Client: How does this starting design sit on its target, the bacterial flagellar protein FlgN?

Target sequence: MRDNDQLVGILEEEVSGYAELLDLLRKEKEAIISFNPVAIEEMAKRKDALLLKLRILDEERRRLLDERFKNSHEEPDLMTLYRETKDDRLPDLRGRLRSLLEGVQELNELNRIMIDRATVHVRMSSRFFQTFGVGETSPDTYSRQV

Starting minibinder: MKIEELFDEAIEILKNGSREEREKMAKKLRKFAREEKNERAKLLYALFKRYMVDEEDFEEFKKEKKKFIDED

Modelled complex:
């Protein structure tokens, strides 16, 4: 029980951190759709800091599991530890982490598609000026949608 | 043809450039955005920053996700 408490604490921090990352990706999506460069840069900065924190937590989780099973022939994973200890917090947290990681991957891919739309937006404004040869309406002004 | 050529080159480098090429173009875009107060350049610079930061980190997430899920 004592040994699982430390690991459970790290898993809870991972759950909280991945939930926060999901929220940042939602805000990033809105910033990209709005063509808002300040918000895009701010979300990237916050995401970078959060990804570093999560990497440290993931490494610590792995280290604790490896240490627990260093003298064992069994795999150092959460389900093996659950089968040995019957701590129901382990499959619960594992399931929550799995769901959050799937959501993060899906939303990140959506945001990559939104980036492609933003680059098309930049190019279309550029090609409009080239076609007509007149800069009466700046693409920057038009993209603001007054 | 300065600005539109810059943007076309930047978009090409964003999608297909090396890390070094992306870093050099991002510096050009930041300088241009600041000096010309160009909203499209600001947007493109922000997209460069987002793309350069996230690509390596999310490949790590994909590996961790697959490993974590496949450990069943």
């Amino acid at each position: 029980m004592r040994d699982n408490d430390q690991l459970v604490g790290i898993l809870e921090e991972e759950v909280s951190g991945y939930a926060e990352l999901l929220d940042l990706l939602r805000k990033e999506k809105e910033a990209i759709i709005s063509f808002n460069p300040v918000a895009i840069e701010e979300m990237a900065k916050r995401k970078d800091a959060l990804l570093l924190k999560l990497r440290i937590l993931d490494e610590e989780r792995r280290r604790l599991l490896d240490e627990r099973f260093k003298n064992s022939h069994e795999e150092p994973d959460l389900m093996t530890l659950y089968r040995e200890t019957k701590d129901d917090r382990l499959p619960d947290l594992r399931g929550r982490l799995r769901s959050l990681l799937e959501g993060v991957q899906e939303l990140n891919e959506l945001n990559r598609i939104m980036i492609d739309r933003a680059t098309v937006h930049v190019r279309m404004s550029s090609r409009f000026f080239q076609t007509f040869g007149v800069g009466e309406t700046s693409p920057d002004t038009y993209s603001r949608q007054v | 043809m300065k600005i539109e050529e810059l943007f076309d080159e930047a978009i090409e480098i964003l999608k297909n450039g090396s890390r070094e090429e992306r870093e050099k173009m991002a510096k050009k875009l930041r300088k241009f955005a600041r000096e010309e107060k160009n909203e499209r350049a600001k947007l493109l610079y922000a997209l460069f920053k987002r793309y350069m930061v996230d690509e390596e980190d999310f490949e790590e997430f994909k590996k961790e996700k697959k490993k974590f899920i496949d450990e069943d």

Consultant: The binder's first helix lies against FlgN from Thr119 to Gln130. Its long third helix runs past the target's Phe35, Pro37 and Ile115 toward Leu97 and Leu101. All structures and binding outcomes here are computed, not measured.

Client: Would you expect the binder's Leu43 to Val to help it engage the target?

Consultant: No, it is predicted to hinder engagement. Valine keeps leucine's contacts with FlgN's Phe35 and Val122 and adds Pro37, but the pose shifts. The shorter, beta-branched side chain may fit this hydrophobic patch less well.

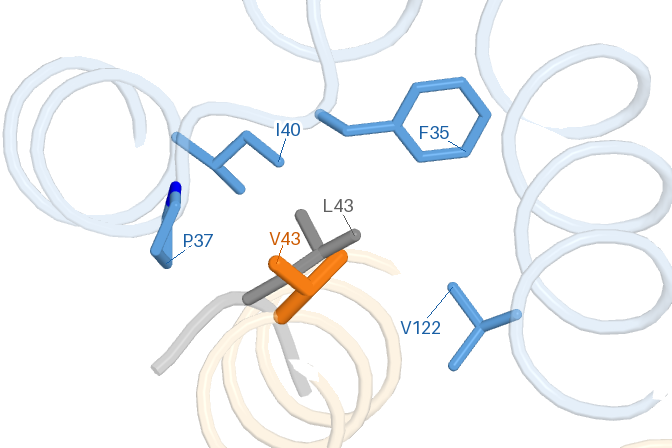
Leu43 to Val near FlgN's Phe35, Pro37 and Val122, with the old side chain gray, the new one orange and target residues blue. Each close-up shows one of several predicted models, with close polar atoms joined by dashes; the text goes by what most predictions agree on, which may be fewer bonds.

Client: Should Phe68 to Ile be avoided?

Consultant: Not necessarily; it is predicted to be neutral. Isoleucine retains FlgN's Leu97 and Leu101 and trades Leu78, Arg94 and Arg98 for Arg61, so the ring seems dispensable.

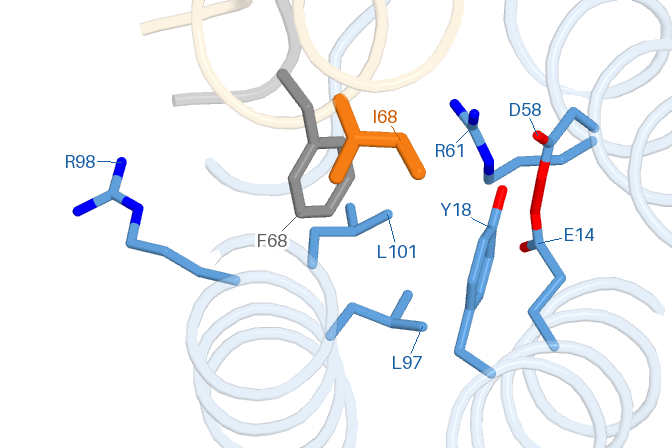
Phe68 to Ile near FlgN's Arg61, Leu97 and Leu101.

Client: If we introduced Ile11 to Glu, should the binder improve?

Consultant: No, expect a large decline. Isoleucine rests against FlgN's Thr119 and Arg123, whereas the glutamate variant has no reliable pose. A charge probably substitutes poorly for that nonpolar packing.

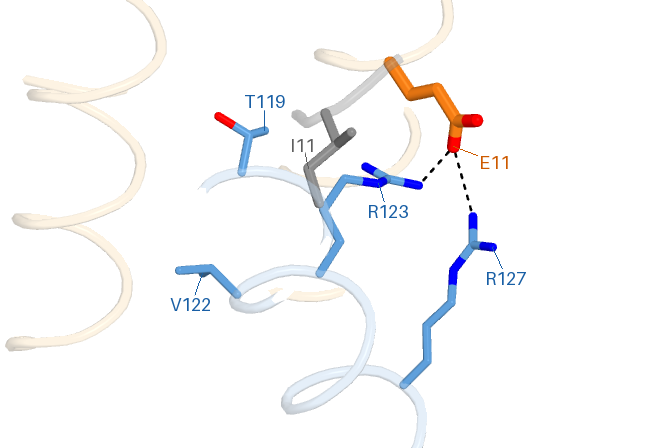
Ile11 to Glu near FlgN's Thr119 and Arg123.

Client: Would Leu43 to Ile with Glu64 to Asp help?

Consultant: No, predicted binding falls. Isoleucine touches the same FlgN residues as valine, while Asp64 loses the salt bridge to the target's Arg62 and stays near its like-charged Asp58. Either substitution could be responsible.

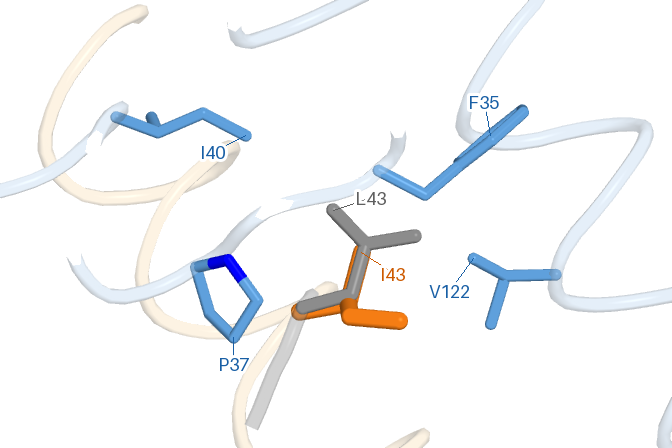
Leu43 to Ile near FlgN's Phe35, Pro37 and Val122.

Client: Should Ile11 to Asp be avoided?

Consultant: Yes, predicted binding drops, though less than with glutamate. Aspartate forms a salt bridge with FlgN's Arg123, but that apparently cannot repay the lost packing against Thr119 and Arg123.

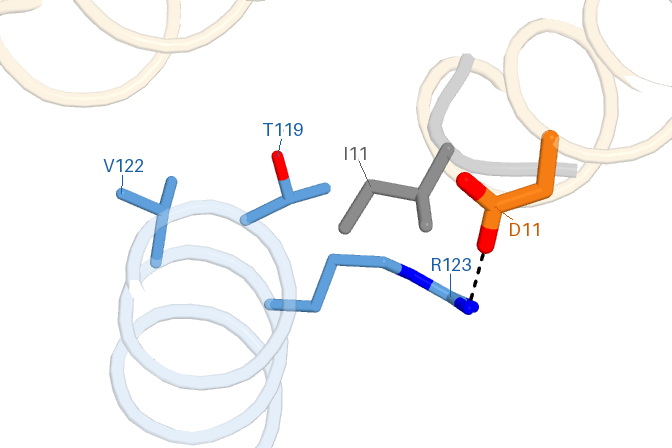
Ile11 to Asp near FlgN's Thr119 and Arg123.

Client: If we introduced Leu43 to Arg and Ala46 to Leu, should we expect improvement?

Consultant: No, expect a steep decline, with no trustworthy pose. In the current lead, these positions cover FlgN's Phe35, Val122, Pro37 and Ile40. Charge at 43 or crowding at 46 could disrupt that patch; this round cannot separate them.

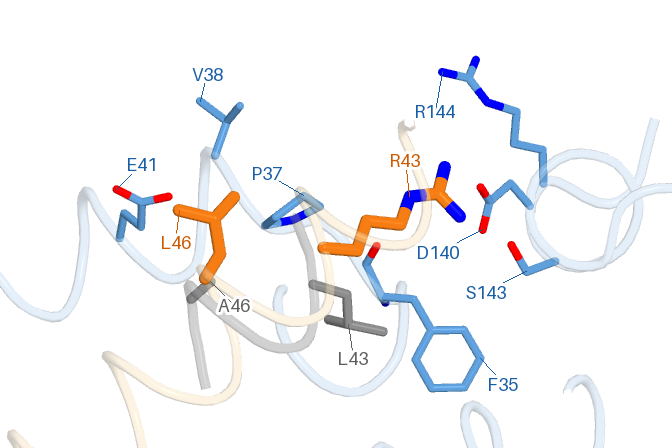
Leu43 to Arg and Ala46 to Leu, overlaid on the earlier pose near FlgN's Phe35, Pro37 and Glu41.

Client: Would you expect Phe68 to Ser to help?

Consultant: No, predicted engagement seems unaffected. Serine gives up the ring's packing and only grazes FlgN's Arg61 and Arg62. Position 68 apparently contributes less than its contacts suggest.

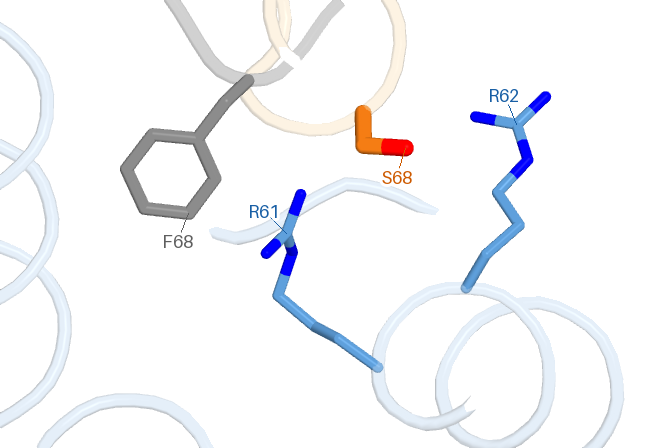
Phe68 to Ser near FlgN's Arg61 and Arg62, with the old binder overlaid on the new pose.

Client: Should Glu4 to Tyr with Leu47 to Ile be avoided?

Consultant: Not necessarily; the pair is neutral in the model. Tyr4 loses a hydrogen bond to FlgN's Ser126 but adds packing on Arg127. Ile47 stays hydrophobic, keeping the target's Ile115 and exchanging Ala118 for Thr119.

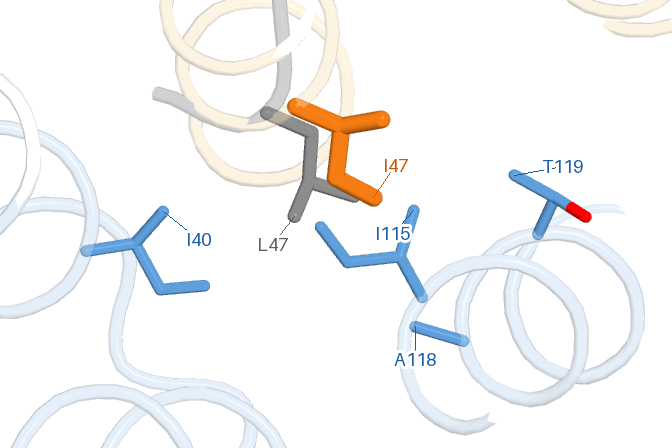
Leu47 to Ile near FlgN's Ile115, Ala118 and Thr119.

Client: If we introduced Glu39 to Tyr, should the binder improve?

Consultant: No, expect no meaningful change. Glutamate has no lasting contact, while tyrosine lies against FlgN's Pro37, His121 and Pro139 and hydrogen bonds to His121 and the Phe35 backbone. Losses elsewhere, including binder Phe7 against target Val122, may offset this.

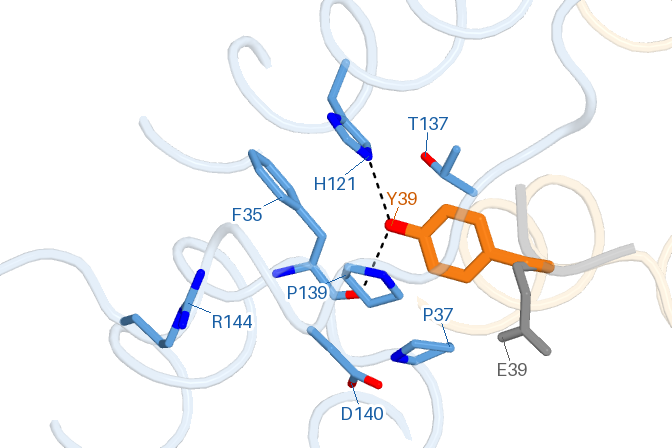
Glu39 to Tyr near FlgN's Phe35, Pro37, His121 and Pro139.

Client: Would Ile69 to Ala help engagement?

Consultant: No, the prediction stays about level. Isoleucine only brushes FlgN's Arg98 and Glu102, so alanine probably gives up little by losing touch.

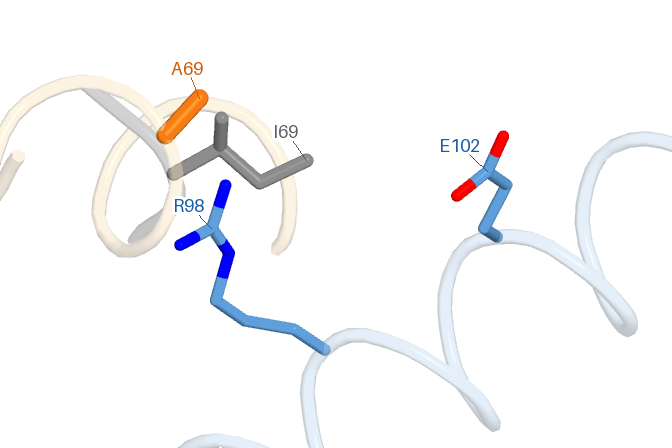
Ile69 to Ala near FlgN's Arg98 and Glu102.

Client: Should Tyr51 to Phe with Glu55 to Ala be avoided?

Consultant: Not necessarily; predicted binding holds. Removing the tyrosine hydroxyl removes a hydrogen bond to FlgN's Arg112, which therefore seems nonessential. Glu55 has no steady partner, and both replacements merely skim that arginine.

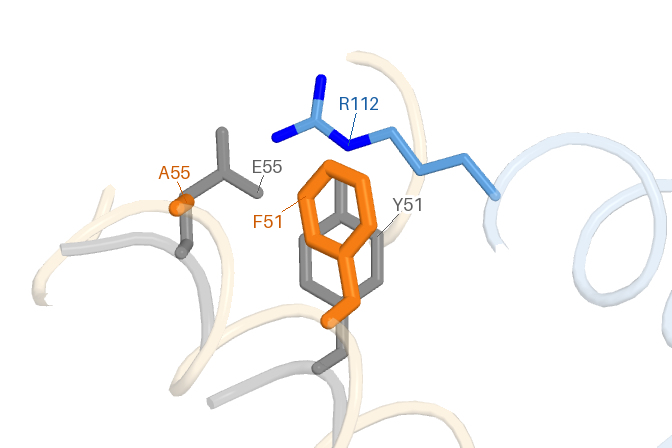
Tyr51 to Phe and Glu55 to Ala near FlgN's Arg112.

Client: If we introduced Asp8 to Tyr, should we expect improvement?

Consultant: No, expect a decline. Tyrosine leans on FlgN's Arg123 where aspartate makes a salt bridge, suggesting that this position prefers a compact polar partner for the arginine.

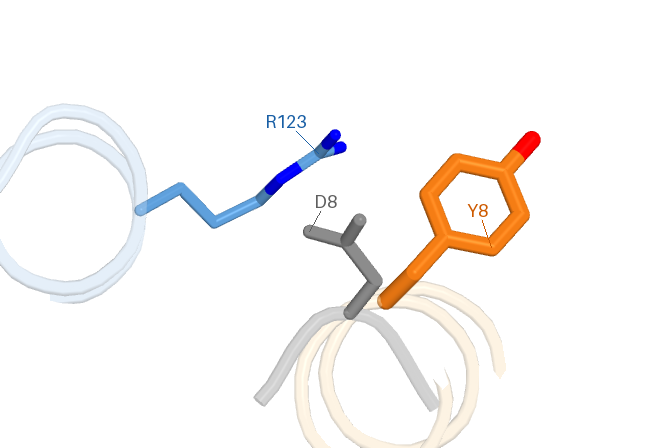
Asp8 to Tyr near FlgN's Arg123.

Client: Would you expect Ile11 to Glu with Lys42 to Phe to help?

Consultant: No, predicted binding is far worse, without a dependable pose. Glu11 alone does the same, so we cannot judge phenylalanine in place of the lysine that touches FlgN's Pro37.

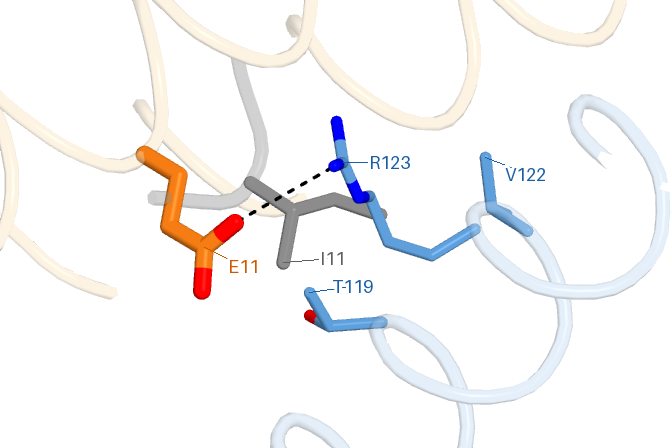
Ile11 to Glu near FlgN's Thr119, Val122 and Arg123.

Client: Should Arg50 to Leu be avoided?

Consultant: No, it greatly boosts predicted binding and becomes the current lead. Arginine makes a salt bridge with FlgN's Glu28 and a hydrogen bond with Asn108, but sits near the positive Lys47 and Arg112. Leucine keeps the packing on Glu28 and Ile115 and adds Ile32, Ile40 and Ala44. Filling this hydrophobic pocket and relieving repulsion likely outweigh the lost polar bonds.

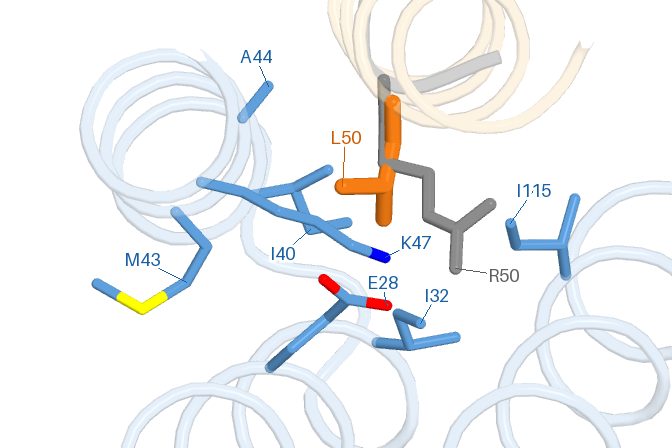
Arg50 to Leu among FlgN's Glu28, Ile32, Ile40, Ala44 and Ile115.

Client: If we added Asp8 to Gln and Lys62 to Arg to that lead, should it improve?

Consultant: No, expect no meaningful change. Gln8 replaces the salt bridge to FlgN's Arg123 with a hydrogen bond, so a polar contact may suffice. Arg62 rests against the target's Gln105, as lysine does.

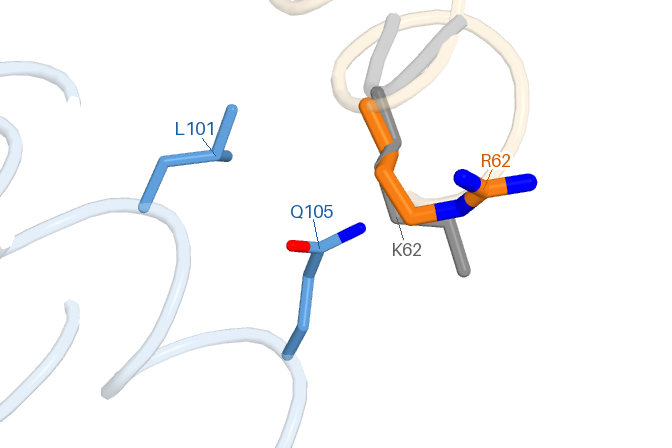
Lys62 to Arg near FlgN's Leu101 and Gln105.

Client: Would Glu36 to Asp with Phe68 to Trp help?

Consultant: No, modeled engagement is much the same. Neither acid at 36 holds a target contact. In the current lead, Phe68 has settled against FlgN's Arg61, Leu65, Asp77, Leu78 and Leu81. Tryptophan keeps only Arg61 and Leu65, again suggesting a tolerant position.

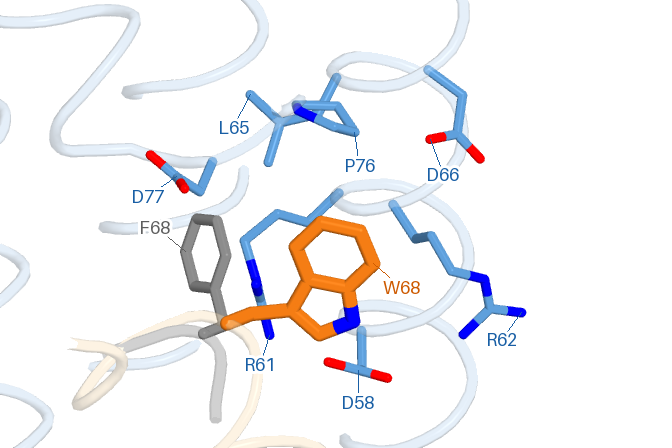
Phe68 to Trp near FlgN's Arg61, Leu65 and Asp77.

Client: Should Leu14 to Met with Phe61 to Met be avoided?

Consultant: No, the pair improves predicted binding and is carried forward. Met14 packs against FlgN's Thr119, which leucine scarcely reaches. Met61 keeps the target's Tyr18 and Leu51 but loses Leu54, and binder Glu55 gains a salt bridge to target Arg112. Methionine's flexibility may ease the fit, but neither substitution can be credited alone.

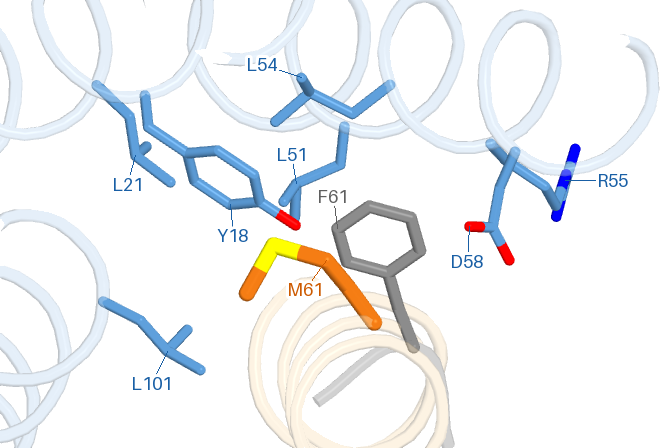
Phe61 to Met near FlgN's Tyr18, Leu51 and Leu54.

Client: Which design comes out best?

Consultant: The one combining Arg50 to Leu, Leu14 to Met and Phe61 to Met. It has a confidently modeled interface and far better predicted binding than the start.

Final sequence: MKIEELFDEAIEIMKNGSREEREKMAKKLRKFAREEKNERAKLLYALFKLYMVDEEDFEEMKKEKKKFIDED

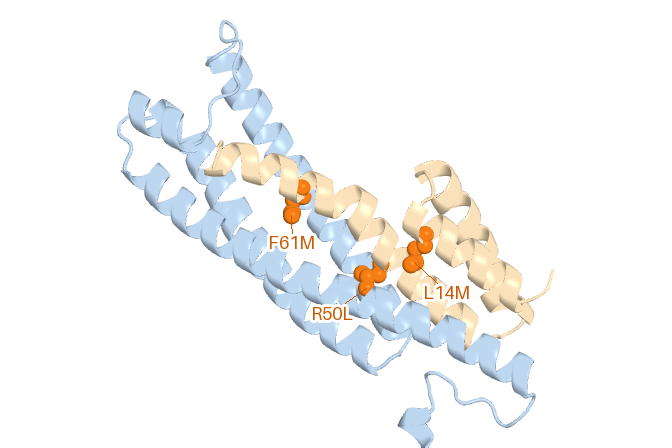
The whole final complex, with FlgN pale blue, the binder pale orange and the changed side chains as orange spheres.

Client: So what does FlgN want from a binder?

Consultant: The predictions favor a hydrophobic center: binder Leu50 in the pocket formed by FlgN's Ile32, Ile40, Ala44 and Ile115, Leu43 against its Phe35 and Val122, and Ile11 against its Thr119 and Arg123. They also favor a polar partner for that arginine at binder position 8, and methionines at 14 and 61 as a pair. Positions 39, 68 and 69 appear tolerant.

They argue against arginine at 50, acids at 11, tyrosine at 8, valine at 43, and the pairings of Ile43 with Asp64 and Arg43 with Leu46. At positions 11 and 50, nonpolar packing is predicted to serve better than a salt bridge.